How can a binder cover exposed hydrophobic side chains while also satisfying the charges and backbone groups beside them? That is the problem posed by this target, a peptidoglycan binding-like domain-containing protein, whose site combines greasy helical surfaces, an acidic loop and a short strand. The binder is a nanobody, numbered sequentially along its chain rather than by an antibody scheme. All structures and outcomes here are computed predictions, untested by experiment.

Target: MDIQEDTLAPIVIDLGTARKGQLDESWLRMFGGWIKILLKSMFGDVDIPVKVRGTPSEIRSFAGALNGEKNYMQALQQYGLNDKKTYANKYTLNKSIEKFEKTTGLKWPFK

Starting nanobody: DVQLQASGGGSVQAGGSLRLSCVASQNLSRFFNVGWYRQVPGSQRERVALITFLKIKYAGSVEGRFTISRDNAKNSIYLQMNNLKPEDSAVYYCRAFSLPFYWGQGTQVTVSS

The predicted pose of the binder on its target:
């Protein structure tokens, strides 16, 4: 066990909330906030740990959407908004979001 | 299933230099960001330096003295620490972020006056 676990205050995201019949408007609002924090943490603007729970397929689809966001932002920075590679990465991101929503029953907050 | 192996710590007198290394078991391009953190007993772990896909960030207390870098071919992250001060004494950890956070084992840095 790693000693840093006792010093972390993680945000916990349960991707199975819809499957468990626990999805509501309040949870979706919190989920949107958690994704904002997670994206900021990916960019280094905050340093808040996040723990994710779900089935393997739910977790993989979630990671896919997050990697899609990363790849789109990298393409935007490297190539600019009006570039075929940026458009291709946006398309791939949208497909990853569709897979996430289909797998989890959740709504991705940024489309 | 991601492993990080940190090394390069040791003892040095104030004004000296050390170079920390961290080898990842996977390609560094798989991570959202990679960085170095440090912890003094009784305190929270604090960020020292971070490489994101957009920019490099430093804690104010080390800016100008420390340089983070990476070598994707070697799956390695480095921290060059120059002009070391006693207050830089801590256990240093490398971290890689995807889902979830992955931490290396600590490497002790001790700076004597």
């Amino acid at each position: 066990m790693d000693i840093q676990e006792d010093t972390l205050a993680p945000i916990v995201i349960d991707l199975g909330t819809a499957r468990k019949g626990q999805l509501d408007e309040s949870w979706l609002r919190m989920f949107g906030g958690w994704i904002k924090i997670l994206l900021k943490s990916m960019f280094g603007d905050v340093d808040i740990p996040v723990k994710v729970r779900g089935t393997p397929s739910e977790i993989r689809s979630f990671a896919g959407a997050l990697n899609g966001e990363k790849n789109y932002m990298q393409a935007l920075q490297q190539y600019g908004l009006n570039d075929k590679k940026t458009y291709a990465n946006k398309y791939t991101l949208n497909k990853s979001i569709e897979k996430f929503e289909k797998t989890t029953g959740l709504k991705w907050p940024f489309k | 299933d991601v492993q990080l192996q940190a090394s390069g710590g040791g003892s040095v007198q104030a004004g000296g230099s050390l170079r920390l290394s961290c080898v990842a078991s996977q390609n560094l391009s798989r991570f959202f960001n990679v960085g170095w953190y440090r912890q003094v007993p009784g305190s929270q772990r604090e960020r020292v330096a971070l490489i994101t896909f957009l920019k490099i960030k430093y804690a104010g207390s080390v800016e100008g003295r420390f340089t983070i870098s990476r070598d994707n071919a070697k799956n390695s992250i480095y921290l060059q620490m120059n002009n070391l001060k006693p207050e830089d004494s801590a256990v240093y950890y490398c971290r890689a972020f995807s889902l979830p956070f992955y931490w290396g084992q600590g490497t002790q840095v001790t700076v004597s006056s």

Each mutant alters the binder and is compared with the baseline, the best design so far.

## T52N

In CDR2, Thr52 rests against target Phe43. How would you rate T52N for binding? Harmful, the prediction says. Asn52 hydrogen-bonds to the backbone of Phe43, and binder Leu50 reaches target Gly44. A polar bond seems a poor trade for nonpolar packing here.

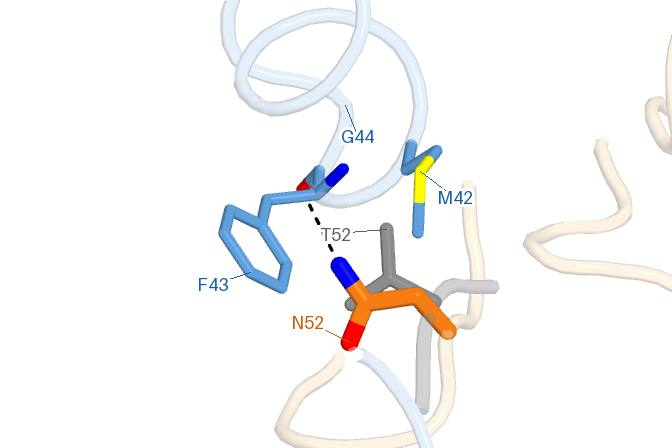
T52N near target Met42, Phe43 and Gly44, with the old side chain gray, the new one orange and the target blue. In every panel, a dashed line is a polar contact in that particular model; the description keeps to bonds found in a majority of the models.

## T52A/L54H

Thr52 and its CDR2 neighbor Leu54 both touch target Phe43, and Leu54 also meets Gln77. Does T52A/L54H leave predicted binding intact? Yes, essentially unchanged. Ala52 still packs against Phe43, while His54 only grazes target Gln74. A methyl group may be enough at 52.

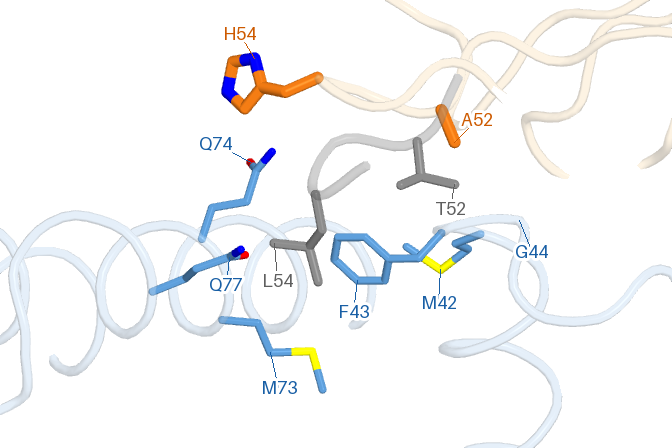
T52A/L54H near target Phe43, Gln74 and Gln77.

## F32L/F101L

Phe32 in CDR1 contacts target Met42, Leu66, Asn67 and Lys70, while Phe101 in CDR3 covers target Ile48 and Pro49. Is F32L/F101L a gain-of-binding mutant? No, it is predicted to lose heavily. No reliable pose emerges. Leucine may not replace a broad ring, but either substitution could be responsible.

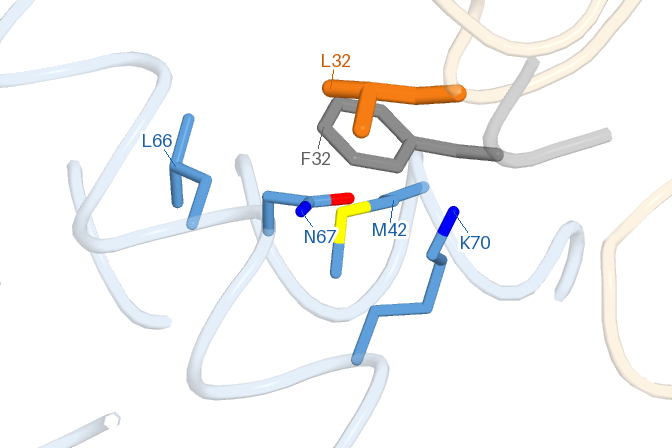
F32L near target Met42, Leu66, Asn67 and Lys70.

## F32I/T52L

Phe32 and Thr52 cover the target's adjacent Met42 and Phe43. Would you keep F32I/T52L or drop it? Drop it; predicted binding suffers badly. The complex cannot be modelled with confidence. Both new side chains are hydrophobic, so shape may matter, although their effects are not separated here.

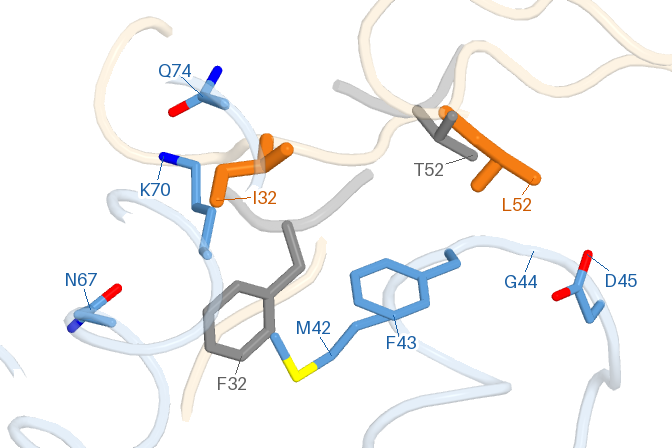
F32I/T52L laid onto the earlier pose, near target Met42, Phe43 and Lys70.

## T52Q/F53W

Beside the contact between Thr52 and target Phe43, binder Phe53 touches target Met42, Phe43, Lys70 and Gln74. Will the target be bound less tightly after T52Q/F53W? Yes, far less, by prediction. With no dependable pose, crowding from two larger side chains is only a guess.

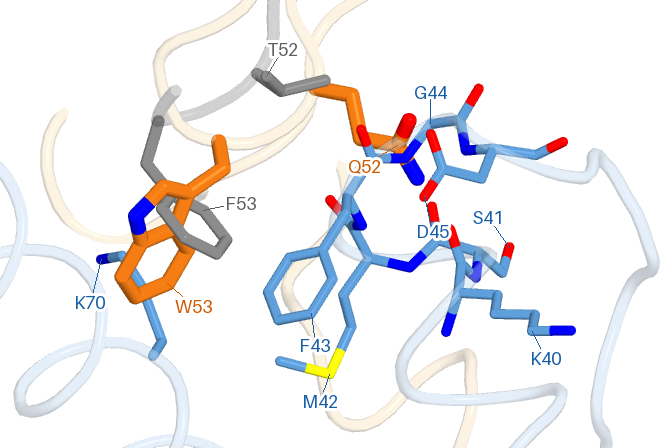
T52Q/F53W laid onto the earlier pose, near target Met42, Phe43 and Lys70.

## F53S/S98Y

Phe53 spans target Met42, Phe43, Lys70 and Gln74, whereas Ser98 in CDR3 makes no lasting contact. How would you rate F53S/S98Y? Beneficial, by prediction, and it becomes the baseline. Ser53 keeps contact with Lys70 and forms a backbone hydrogen bond to Gln74, which Leu54 now touches too. Tyr98 settles against target Ala63. The added helix coverage may help, but neither substitution can be credited alone.

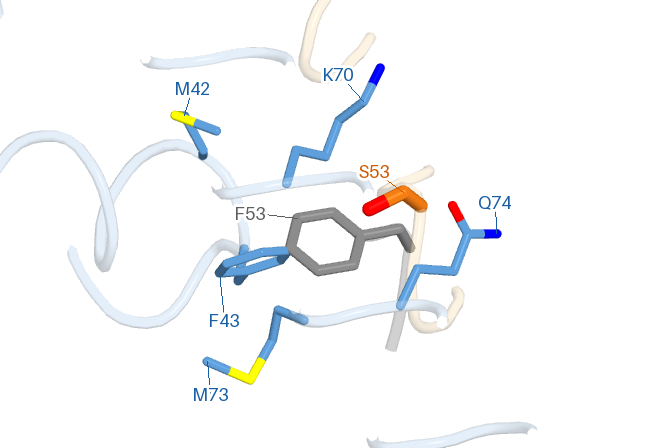
F53S near target Met42, Phe43, Lys70 and Gln74.

## T52N with Ser53 and Tyr98

Thr52 still leans on target Phe43. Does T52N leave binding intact on this baseline? No, predicted binding is severely impaired. Asn52 bonds to the backbone of target Met42, and Ser53 loses its Lys70 contact and Gln74 bond. Again, an amide appears ill suited to covering Phe43.

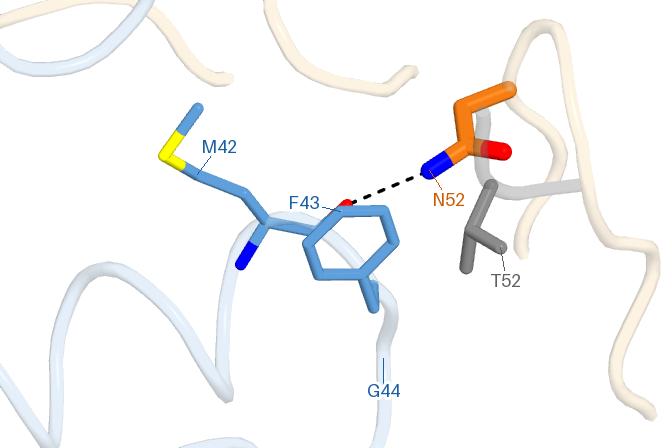
T52N near target Met42, Phe43 and Gly44.

## P100E

Pro100 in CDR3 only brushes target Val50. Should P100E be considered a gain-of-binding mutant? Yes, it gains predicted binding and joins Ser53 and Tyr98 in the baseline. Glu100 lies against target Lys51 and hydrogen-bonds to the backbone of target Val52, while Phe101 adds a contact with target Asp47. Engaging the strand probably helps, and an acid suits a neighboring lysine, though no salt bridge is seen.

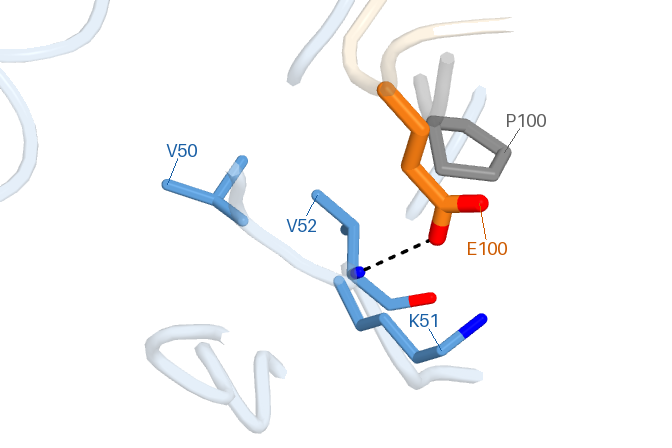
P100E near target Val50, Lys51 and Val52.

## L54D

Leu54 now touches target Phe43, Met73, Gln74 and Gln77, with a backbone hydrogen bond to Gln77. Would you keep L54D or drop it? Either way; predicted binding hardly shifts, so the baseline stands. Asp54 and Ser53 both hydrogen-bond to Gln74. Leucine's packing looks dispensable despite its reach.

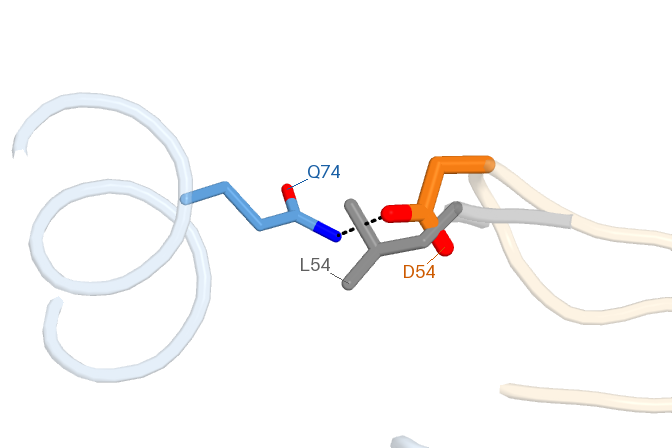
L54D near target Gln74, with the old binder laid onto the new pose.

## L99E/F101G

In CDR3, Leu99 sits against target Phe62 and Ala63, and Phe101 against target Asp47, Ile48 and Pro49. Will binding be weaker after L99E/F101G? Yes, the prediction is much weaker. No credible pose remains. Placing a charge on a hydrophobic patch and removing a ring could each be costly.

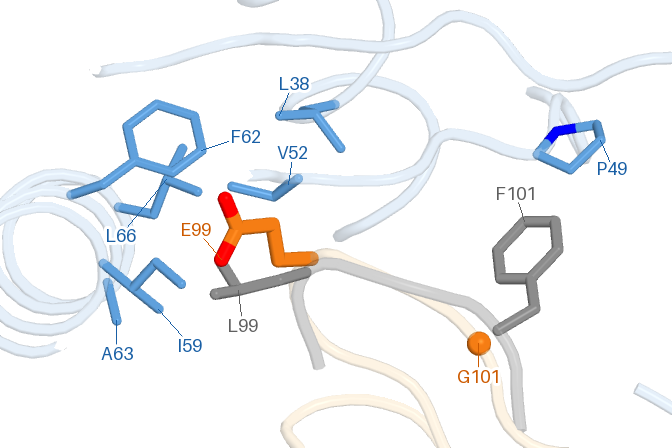
L99E/F101G laid onto the earlier pose, near target Pro49, Phe62 and Ala63.

## S53Y

Ser53 contacts target Lys70 and Gln74. How would you rate S53Y? Most likely neutral in the model, so serine stays. Tyr53 retains those contacts and adds target Met42 and Phe43, to no evident benefit. This indifference to a ring hints that Tyr98 drove the earlier gain.

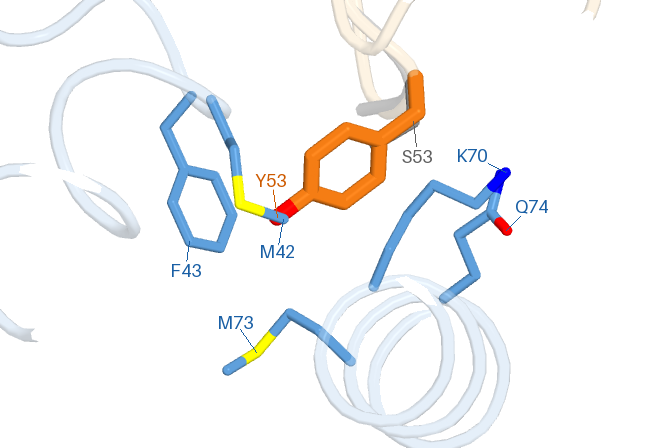
S53Y near target Met42, Phe43, Lys70 and Gln74.

## F32I

Phe32 currently bridges target Met42, Leu66 and Asn67. Does F32I leave binding intact? No, predicted binding falls sharply. Ile32 reaches only Met42, apparently giving up the other contacts with nothing in return. This substitution could by itself account for the F32I/T52L result.

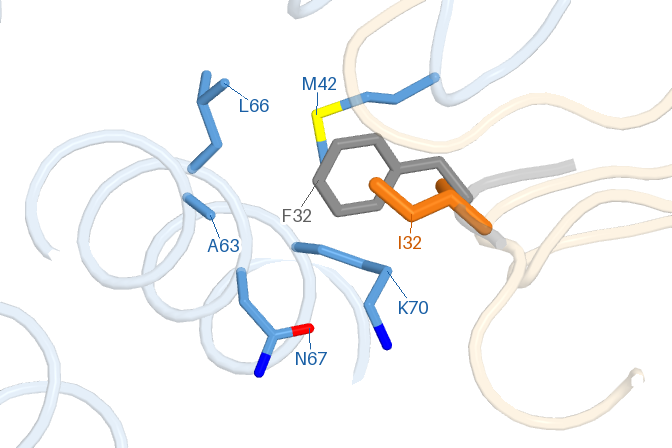
F32I near target Met42, Leu66 and Asn67.

## T52L/L54F

Thr52 and Leu54 share target Phe43, with Leu54 extending to Met73, Gln74 and Gln77. Is T52L/L54F a gain-of-binding mutant? No, it is predicted to be neutral, and the baseline holds. Leu52 preserves the Phe43 contact, while Phe54 finds no stable partner. Position 52 seems to accept nonpolar groups of different sizes.

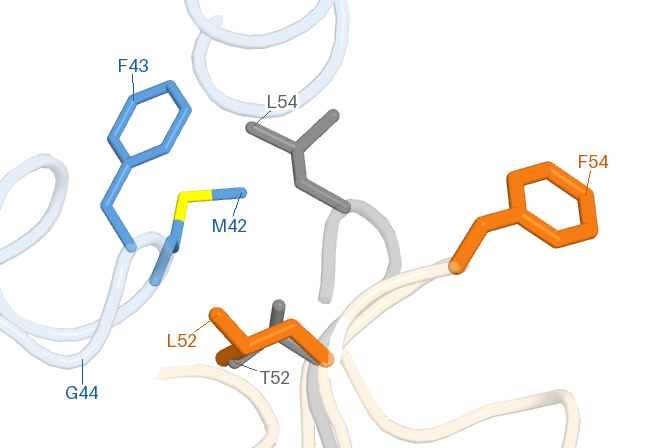
T52L/L54F near target Met42, Phe43 and Gly44, with the old binder laid onto the new pose.

## L99A

Leu99 covers target Phe62 and Ala63. Would you keep L99A or drop it? Drop it; computed binding suffers greatly. Ala99 merely skims target Leu38, Val50 and Val52, and Glu100 loses contact with target Lys51. Leucine probably fills a hydrophobic space and steadies the loop in a way a methyl cannot.

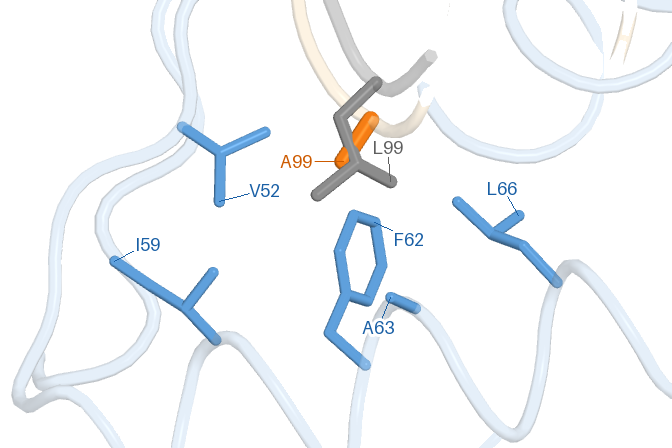
L99A near target Val52, Phe62 and Ala63.

## L50I

Leu50 in CDR2 lightly touches target Gly44. Will the target be bound less tightly after L50I? No, about equally tightly by prediction, and leucine stays. Ile50 makes the same glancing contact, so branching probably matters little here.

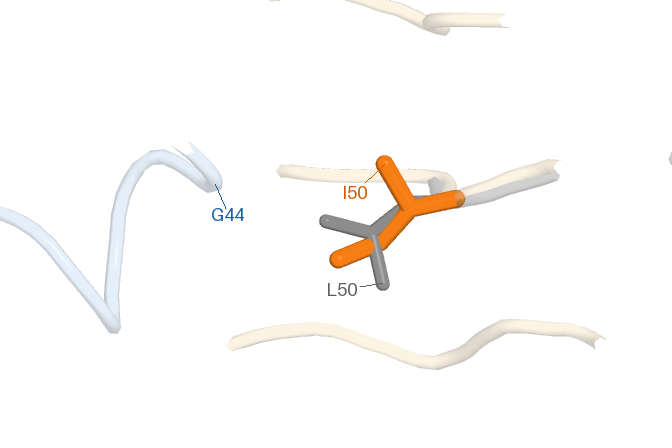
L50I near target Gly44.

## F32D/K57Y

Phe32 packs against target Met42, Leu66 and Asn67. Lys57 in CDR2 bonds to the backbone of target Phe43 and Gly44 and pairs with Asp45. How would you rate F32D/K57Y? Neutral in the prediction, leaving the baseline in place. Asp32 keeps Met42 and forms a salt bridge with target Lys70, while Tyr57 lies against Gly44 and hydrogen-bonds to Asp45 and the Phe43 backbone. The new ion pair, unavailable to isoleucine, may offset the lost ring, though Tyr57 could also compensate.

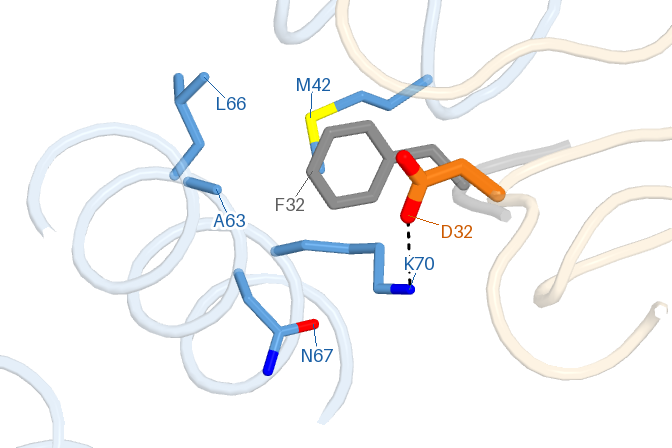
F32D near target Met42, Leu66, Asn67 and Lys70.

## S53N/L99N

Ser53 meets target Lys70 and Gln74, and Leu99 meets target Phe62 and Ala63. Does S53N/L99N leave binding intact? No, a large loss is predicted. Asn53 behaves much like serine, but Asn99 exchanges its packing for a backbone-to-backbone bond with target Val52, and Glu100 loses its own bond there. Given L99A, position 99 is the likelier cause.

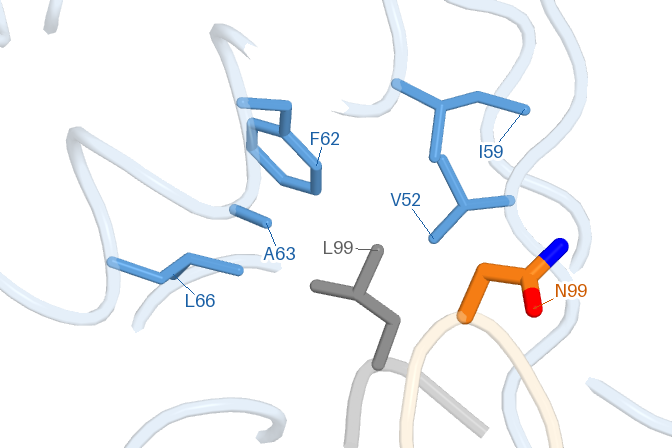
L99N near target Val52, Phe62 and Ala63.

## What the predictions favor

The best design carries F53S/S98Y/P100E and is predicted to bind far better than the starting nanobody, with a confidently modelled interface.

Final nanobody: DVQLQASGGGSVQAGGSLRLSCVASQNLSRFFNVGWYRQVPGSQRERVALITSLKIKYAGSVEGRFTISRDNAKNSIYLQMNNLKPEDSAVYYCRAFYLEFYWGQGTQVTVSS

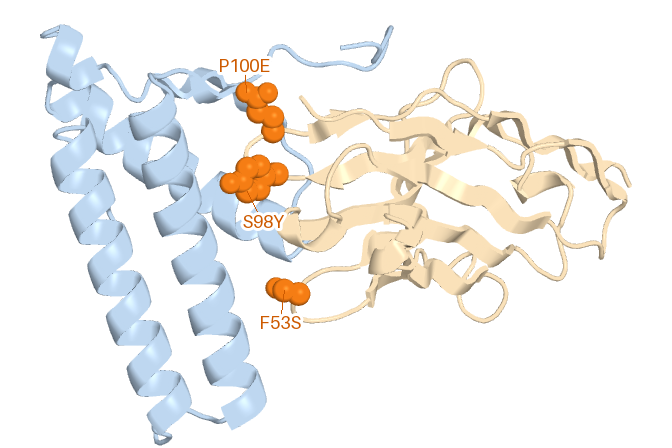
The final complex, with the target pale blue, the binder pale orange and side chains that differ from the start as orange spheres.

The predictions favor a hydrophobic core: binder Leu99 against target Phe62 and Ala63, and Phe32 across target Met42, Leu66 and Asn67. Around it, they favor Tyr98 over target Ala63, Glu100 along the target strand, and threonine or a nonpolar residue at 52 against target Phe43. Binder positions 50, 53 and 54 appear tolerant.

Phe101 is best retained, although it is never changed alone. Binder Asn33, Tyr37, Arg47, Arg95 and Phe97 engage the target's Leu38 to Asp47 stretch, but their importance is untested. The substitutions to avoid are small or polar residues at 99, asparagine at 52, and aliphatic replacements at 32, where the only tolerated alternative is aspartate accompanied by Tyr57.